The target is Immunity protein 70, from bacteria.

Target sequence: MAVGITVGPITAEIGTGSFVHAFFSTVSVHCEPNGWGTRYPRLMNHLYQGYLSHSQAAEALEELQDAHAVLDKVSPSKVVWDVEDLSAQPPWGTNISSDITSLGNYFVSSTGRDLFALLKEILQLSIDRQKDATLG

Starting minibinder sequence: QKIVPAADLLQVAKELAAARIKDPADRFWVRELKKVVAAAGGTYELAPVRLRRIERIKEENGIELSPRSEENLRRWAQ

Here is the predicted structure of the unmutated complex.
């Protein structure tokens, strides 16, 4: 079943549950040296769990922007498919487009959108419309 | 959204975490839910999307919870 993020009437499709888990795993391993949710609680402990209040969306967006900046300097080869099994590999292995130059542009939604751009857009919508975000 | 006793949701999460869950993403999600709820204390805001994921995980893996936890899930779904 496809996972999406919903704000008000807008739902942005992301991908499979394993793909979503890989995104958050990659963010956590590279950006959170002290463990899951210790640097980005709004992303990891709220949005990842399925629900983020619009009152916390600005904090989540700041976390996302910081994570994007970190991952944009990390080789695509360092993707973490499963934080609890570092040997886990993406279904495509290392066979990726030459257009993917970092972990900052590695993740592309099932609808062809750059995932970081999509998430920034939907979190901004949550802020602007004062509507909670759900992931599921 | 339902405001639920954190202890009751924690019990549901503990029972799910002890069960066999085939999908690694769901298995990790349940473990993290357990940690987040444990840290909340008192009450916890249970969004419908979280309840739906709990229900899907139960169904896909054939998990049956304790009678009290099953009653809590039914009540929260109303």
């Amino acid at each position: 079943m496809a996972v999406g993020i919903t704000v008000g009437p807008i739902t942005a499709e992301i991908g499979t549950g394993s793909f979503v888990h890989a995104f958050f795993s990659t963010v956590s391993v590279h950006c959170e040296p002290n463990g899951w949710g210790t640097r980005y609680p709004r992303l990891m402990n709220h949005l990842y769990q399925g629900y983020l209040s619009h009152s916390q969306a600005a904090e989540a967006l700041e976390e996302l922007q910081d994570a994007h900046a970190v991952l944009d300097k990390v080789s695509p080869s360092k993707v973490v498919w499963d934080v609890e099994d570092l040997s886990a590999q993406p279904p495509w292995g290392t066979n990726i487009s030459s257009d993917i130059t970092s972990l900052g542009n590695y993740f592309v939604s099932s609808t062809g959108r750059d995932l970081f751009a999509l998430l920034k857009e939907i979190l901004q919508l949550s802020i602007d419309r004062q509507k909670d975000a759900t992931l599921g | 959204q339902k405001i639920v006793p954190a202890a009751d949701l924690l019990q549901v999460a503990k029972e799910l975490a002890a069960a066999r869950i085939k999908d690694p993403a769901d298995r990790f999600w349940v473990r993290e839910l357990k940690k987040v709820v444990a840290a909340a204390g008192g009450t916890y805001e249970l969004a419908p999307v979280r309840l739906r994921r709990i229900e899907r995980i139960k169904e896909e893996n054939g998990i049956e919870l304790s009678p009290r936890s099953e009653e809590n899930l039914r009540r929260w779904a109303q």

All structures and outcomes here are computed predictions, with no assay behind them.

The first candidate, R31->D/E45->I in the binder, seems to diminish predicted affinity severely. In the starting design, R31 on binder helix 2 forms a salt bridge with target E84, while E45 on binder strand 2 has no consistent contact. The variant cannot be placed reliably on the target, so its contacts are unknown. Aspartate could be repelled by the like charge of target E84, but the two substitutions cannot be judged separately. The starting design remains the reference, the best design so far, on which each candidate is built.

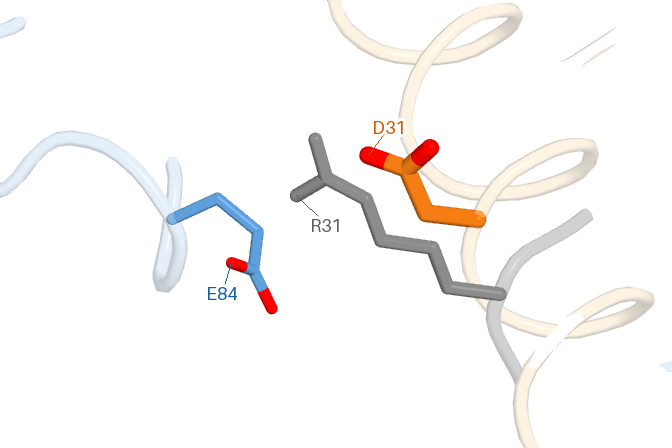
Binder R31->D beside target E84, with the old side chain in gray, the new one in orange and the target in blue. These views use one predicted model apiece and draw its polar contacts as dashes; the text goes by what most predictions agree on, which may be fewer bonds.

With F28->I/V49->I, binding is expected to fall far below that of the reference. Binder F28, on helix 2, nestles among target H21, W36, Y48, V83 and E84, and binder V49, on helix 3, rests against target G50 and T134. This variant also has no dependable bound structure. A branched isoleucine may be a poor replacement for a flat ring in such aromatic surroundings, although the extra bulk at binder position 49 could matter too. Neither substitution is kept.

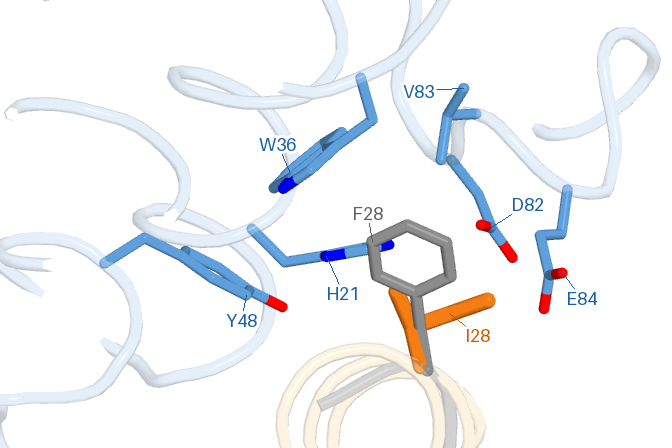
Binder F28->I, overlaid on the earlier design's pose, among target H21, W36, Y48, D82, V83 and E84.

Here is the call for K22->P/E32->N: predicted binding is up. Binder position 22 lies in a loop and makes no lasting contact as either lysine or proline. On helix 2, binder E32 leans on target W36, whereas N32 hydrogen-bonds to target N45 and Q49 and lies against target Y48 and Q49. A neutral amide can both donate and accept hydrogen bonds, which plausibly suits the two target amides. Proline may also help by stiffening the loop, so neither substitution takes sole credit. Both are carried into the new reference.

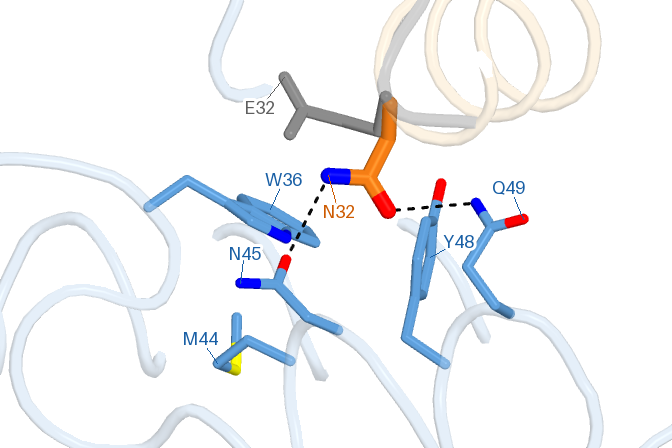
Binder E32->N with target W36, M44, N45, Y48 and Q49.

Predicted affinity for the target after R50->Q: improved. On helix 3, binder R50 rests against target Q49. The glutamine instead hydrogen-bonds to the backbone of that residue and sits against target G50, so a shorter, neutral side chain may fit this target loop better. Binder V49 also gains contact with target G136, while binder Q1 loses its hydrogen bond to target Y51 and binder N32 loses its packing with target Y48 and Q49. This candidate becomes the reference.

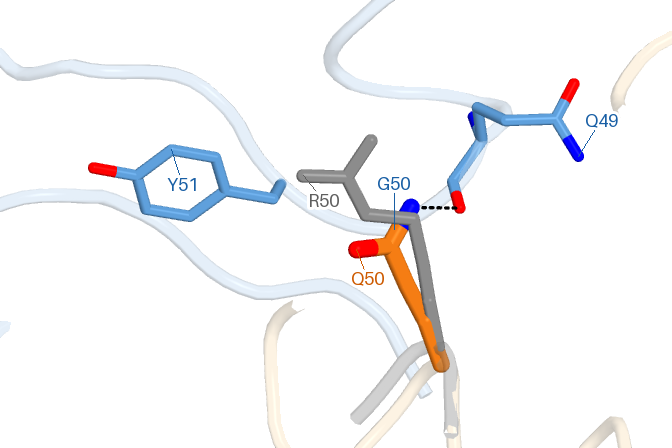
Binder R50->Q with target Q49, G50 and Y51.

With A25->T/K35->R in place, the binder is predicted to hold the target about as before. Both positions are on helix 2. Binder T25 touches target H21 as the alanine does, suggesting room for a modestly larger residue. Binder R35 trades the lysine's hydrogen bond to the backbone of target W36 for one to target N45. Meanwhile, binder N32 shifts a hydrogen bond from target N45 to the backbone of target M44, and binder V49 loses touch with target G50. The rearrangement brings no evident gain, and the reference stands.

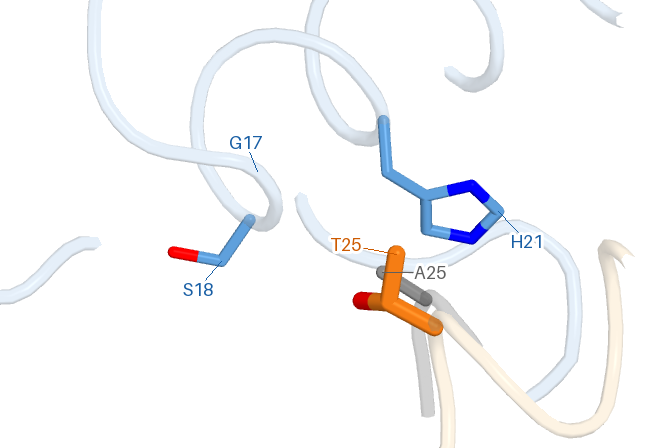
Binder A25->T with target G17, S18 and H21.

Bearing the N32->Q/L33->H substitutions, the binder is expected to bind with much the same strength. Binder Q32, one carbon longer than asparagine, gives up the hydrogen bonds to target N45 and Q49 and lies against target W36. Next along helix 2, binder H33 keeps the leucine's contact with target Q49 and adds a hydrogen bond to it, which may offset the loss. Binder W29 moves a hydrogen bond from the backbone of target Q49 to that of target Y48. Binder K35 loses its bond to target W36, and binder E45 its packing with target Y51. The pair is not carried forward.

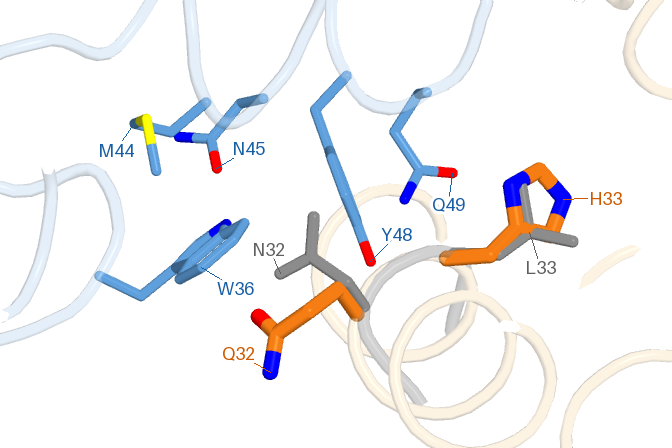
Binder N32->Q/L33->H with target W36, M44, N45, Y48 and Q49.

Q1->I/L33->Q seems to leave predicted affinity intact. At the binder's N-terminus, isoleucine lies against target Y51 just as glutamine does. Binder Q33 keeps contact with target Q49 and adds a hydrogen bond, and binder N32 regains packing with the same residue. An extra hydrogen bond need not pay off, possibly because both partners must give up bonds to water to form it. The reference is unchanged.

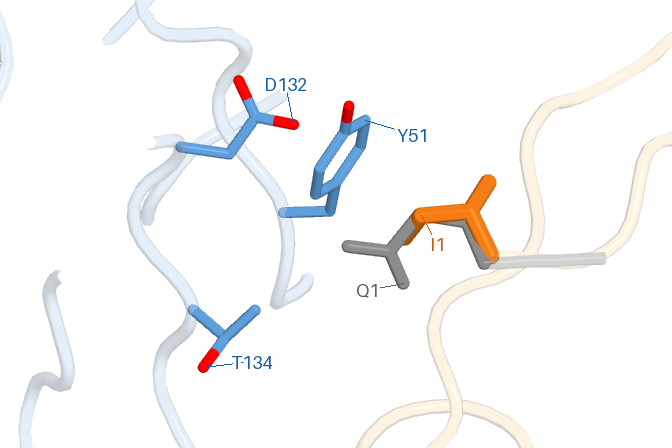
Binder Q1->I with target Y51, D132 and T134.

For the A25->Y/A47->L candidate, binding is expected to decrease sharply relative to the reference. Binder A25 touches only target H21, while the tyrosine spreads across target G17, V20, H21 and Y48. Binder loop position 47 stays against target Y51 as leucine. Binder R27 gains salt bridges to target D82 and E84, and binder R31 adds packing with target E84. However, binder Q1, L33 and V49 lose their contacts with target Y51, Q49 and G136, respectively. Larger residues in place of two alanines may tilt the binder out of its fit, though either substitution could be responsible. Both are dropped.

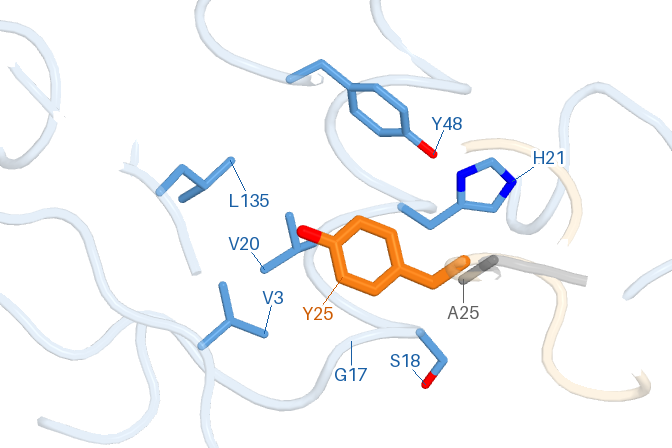
Binder A25->Y with target V3, G17, S18, V20, H21, Y48 and L135.

The call for F28->Y is that predicted binding is flat. The tyrosine meets the same target residues as the phenylalanine: H21, W36, Y48, V83 and E84. This suggests that the ring supplies the fit and the hydroxyl is merely tolerated. Elsewhere, binder N32 and V36 gain packing with target Y48 and Q49, respectively, while binder E45 and V49 lose it with target Y51 and G136. Binder Q50 bonds to the side chain of target Q49 instead of its backbone. The reference keeps F28.

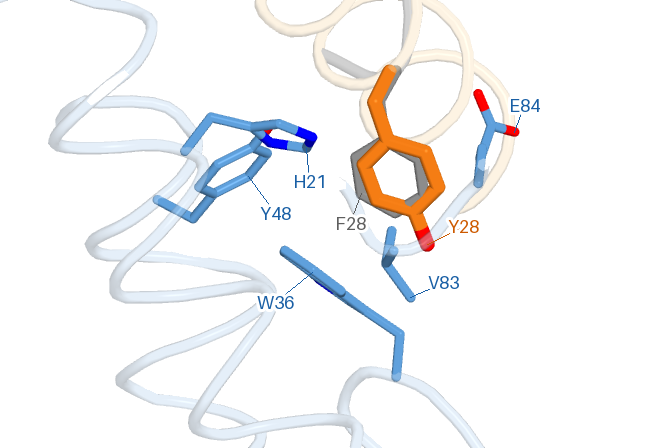
Binder F28->Y among target H21, W36, Y48, V83 and E84.

Computed affinity after R27->K: essentially unchanged. Binder R27, on helix 2, only grazes target E84, and the lysine has no persistent contact. The positive charge is preserved and there is little interaction to lose, which probably explains the result. The substitution is not retained.

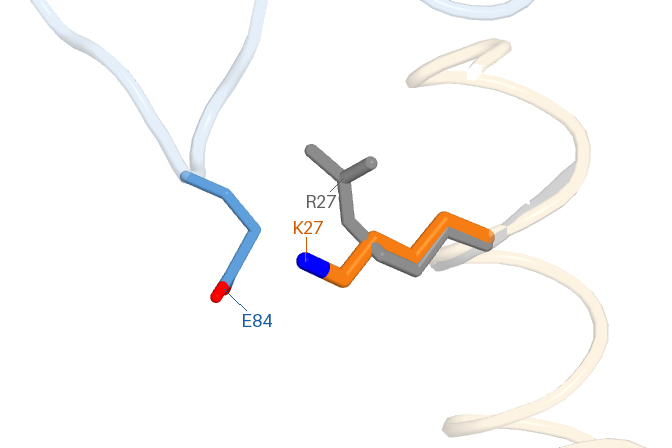
Binder R27->K with target E84.

Once E45->D is introduced, the binder is modelled as binding much as before. Binder E45 hydrogen-bonds to target Y51 and lies against it in the current reference, whereas the shorter aspartate makes no regular contact. That interaction therefore appears to contribute little. The reference stays as it is.

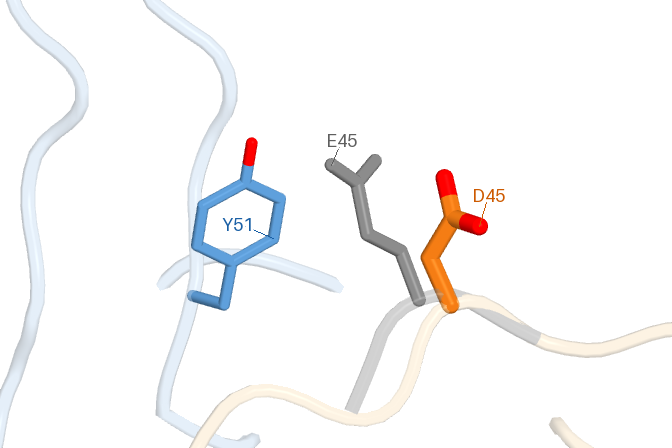
Binder E45->D with target Y51.

Carrying Q1->M/R31->S, the binder is predicted to bind with similar strength. Binder M1 maintains the contact with target Y51, although binder E45 no longer presses against that ring. Binder S31 loses the salt bridge to target E84 and forms nothing in its place. Unless methionine compensates, the bridge looks dispensable. Neither substitution enters the reference.

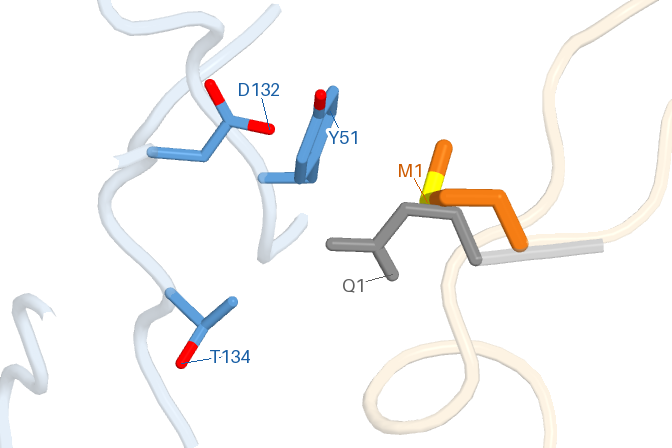
Binder Q1->M with target Y51, D132 and T134.

R31->M seems to preserve predicted affinity. The methionine only brushes target E84, so this candidate removes the salt bridge with no second substitution to mask the effect. Losing the bridge is thus unlikely to explain the steep drop with R31->D/E45->I. A negative charge near target E84, aspartate's weak helix preference and the isoleucine at binder position 45 all remain possible causes. The reference retains R31.

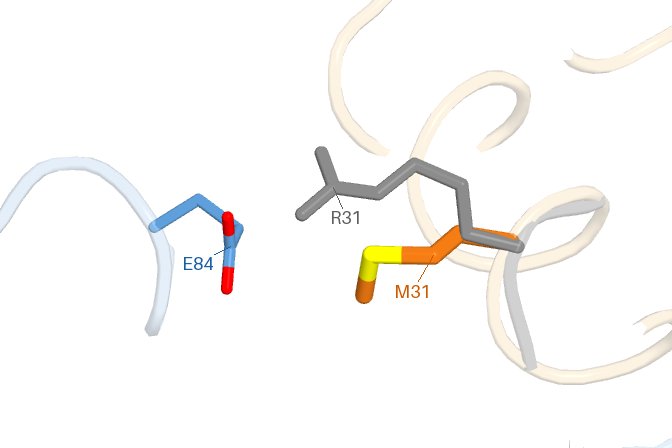
Binder R31->M with target E84.

With W29->L/V49->L, binding is expected to decrease relative to the reference. On helix 2, binder L29 still touches target Y48 and bonds to target Q49 through its own backbone. It lacks the tryptophan's packing with target Q49 and, having no ring NH, the hydrogen bond to that residue's backbone. Binder L49 leaves target G50 and T134 for target L135, while keeping target G136. Binder Q50 also loses contact with target G50. In exchange, binder N32 meets target Y48 and binder R53 bonds to the backbone of target Q49. A poorer fit along this target loop is a plausible cause, but it cannot be assigned to one substitution. The candidate is set aside.

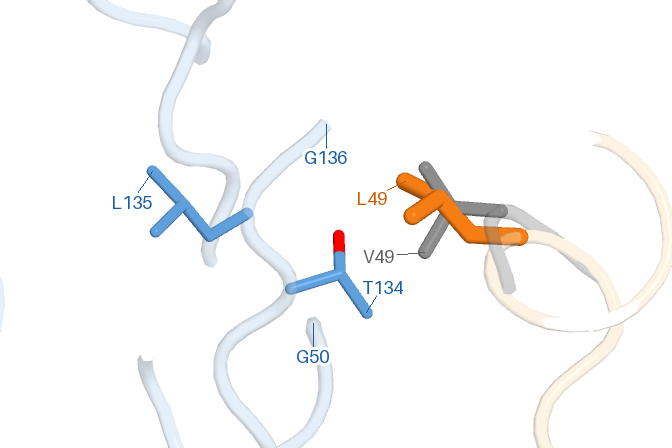
Binder V49->L with target G50, T134, L135 and G136.

The call for E45->K: predicted binding is level. The lysine loses the glutamate's hydrogen bond and packing with target Y51, and binder Q1 picks up a hydrogen bond to that tyrosine. Binder R31 gains packing with target E84, while binder Q50 loses it with target G50. Since even a charge reversal is tolerated, binder position 45 appears peripheral. The reference keeps E45.

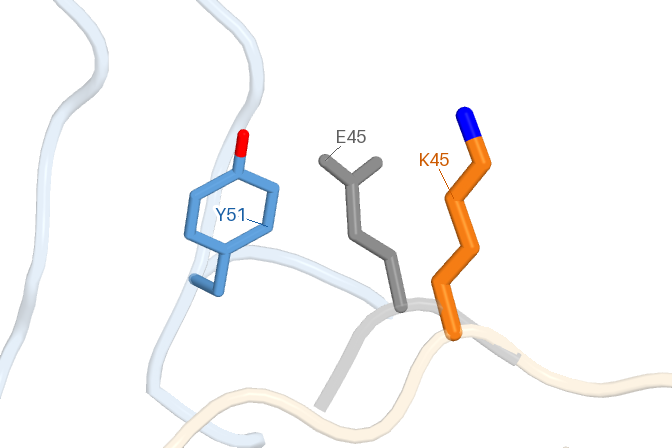
Binder E45->K with target Y51.

Predicted affinity after Q50->L: reduced. The leucine still sits against target G50, but its nonpolar side chain cannot make the glutamine's hydrogen bond to the backbone of target Q49. No other contact changes, which points to that bond as the likely difference. The starting arginine also lacks it and also fares worse than glutamine. The reference keeps Q50.

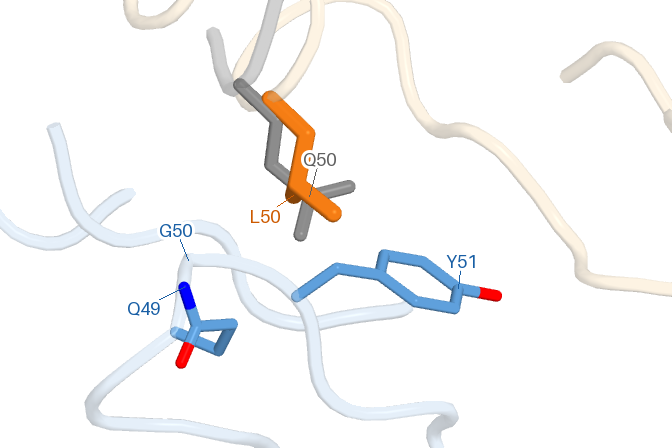
Binder Q50->L with target Q49, G50 and Y51.

The best design overall carries K22->P/E32->N/R50->Q. It is predicted to bind far better than the starting design, and its interface is modelled with confidence.

Final sequence: QKIVPAADLLQVAKELAAARIPDPADRFWVRNLKKVVAAAGGTYELAPVQLRRIERIKEENGIELSPRSEENLRRWAQ

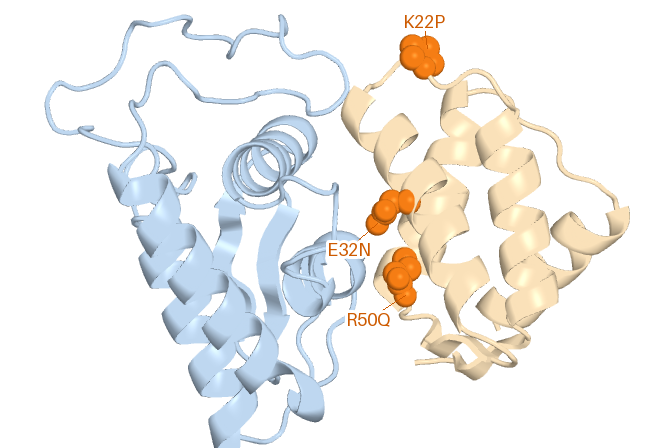
The whole final complex, with the target in pale blue, the binder in pale orange and the side chains of K22->P/E32->N/R50->Q as orange spheres.

Against this target, the predictions favor aromatic packing from binder helix 2 combined with neutral hydrogen-bonding groups around target Q49. The clearest preference is at binder position 50, where glutamine bonds to target Q49 and outperforms both arginine and leucine. Asparagine at binder position 32, facing target N45 and Q49, is favored together with proline at 22, although binder Q32 paired with H33 does about as well. Binder position 28 accepts phenylalanine or tyrosine among target H21, W36, Y48 and V83. Binder W29, against target Y48 and Q49, and binder V49, against target G50, T134 and G136, are best left in place, though the evidence for them comes only from paired substitutions.

The predictions allow more freedom at binder positions 1, 27, 33 and 35. Binder position 45 accepts either charge, and position 31 does not need its salt bridge. Small residues, such as alanine or threonine at binder position 25 and alanine at 47, are the safer choice. The changes to avoid are leucine at binder position 50, the W29->L/V49->L pair and, above all, the pairs with the largest predicted losses: R31->D/E45->I, F28->I/V49->I and A25->Y/A47->L.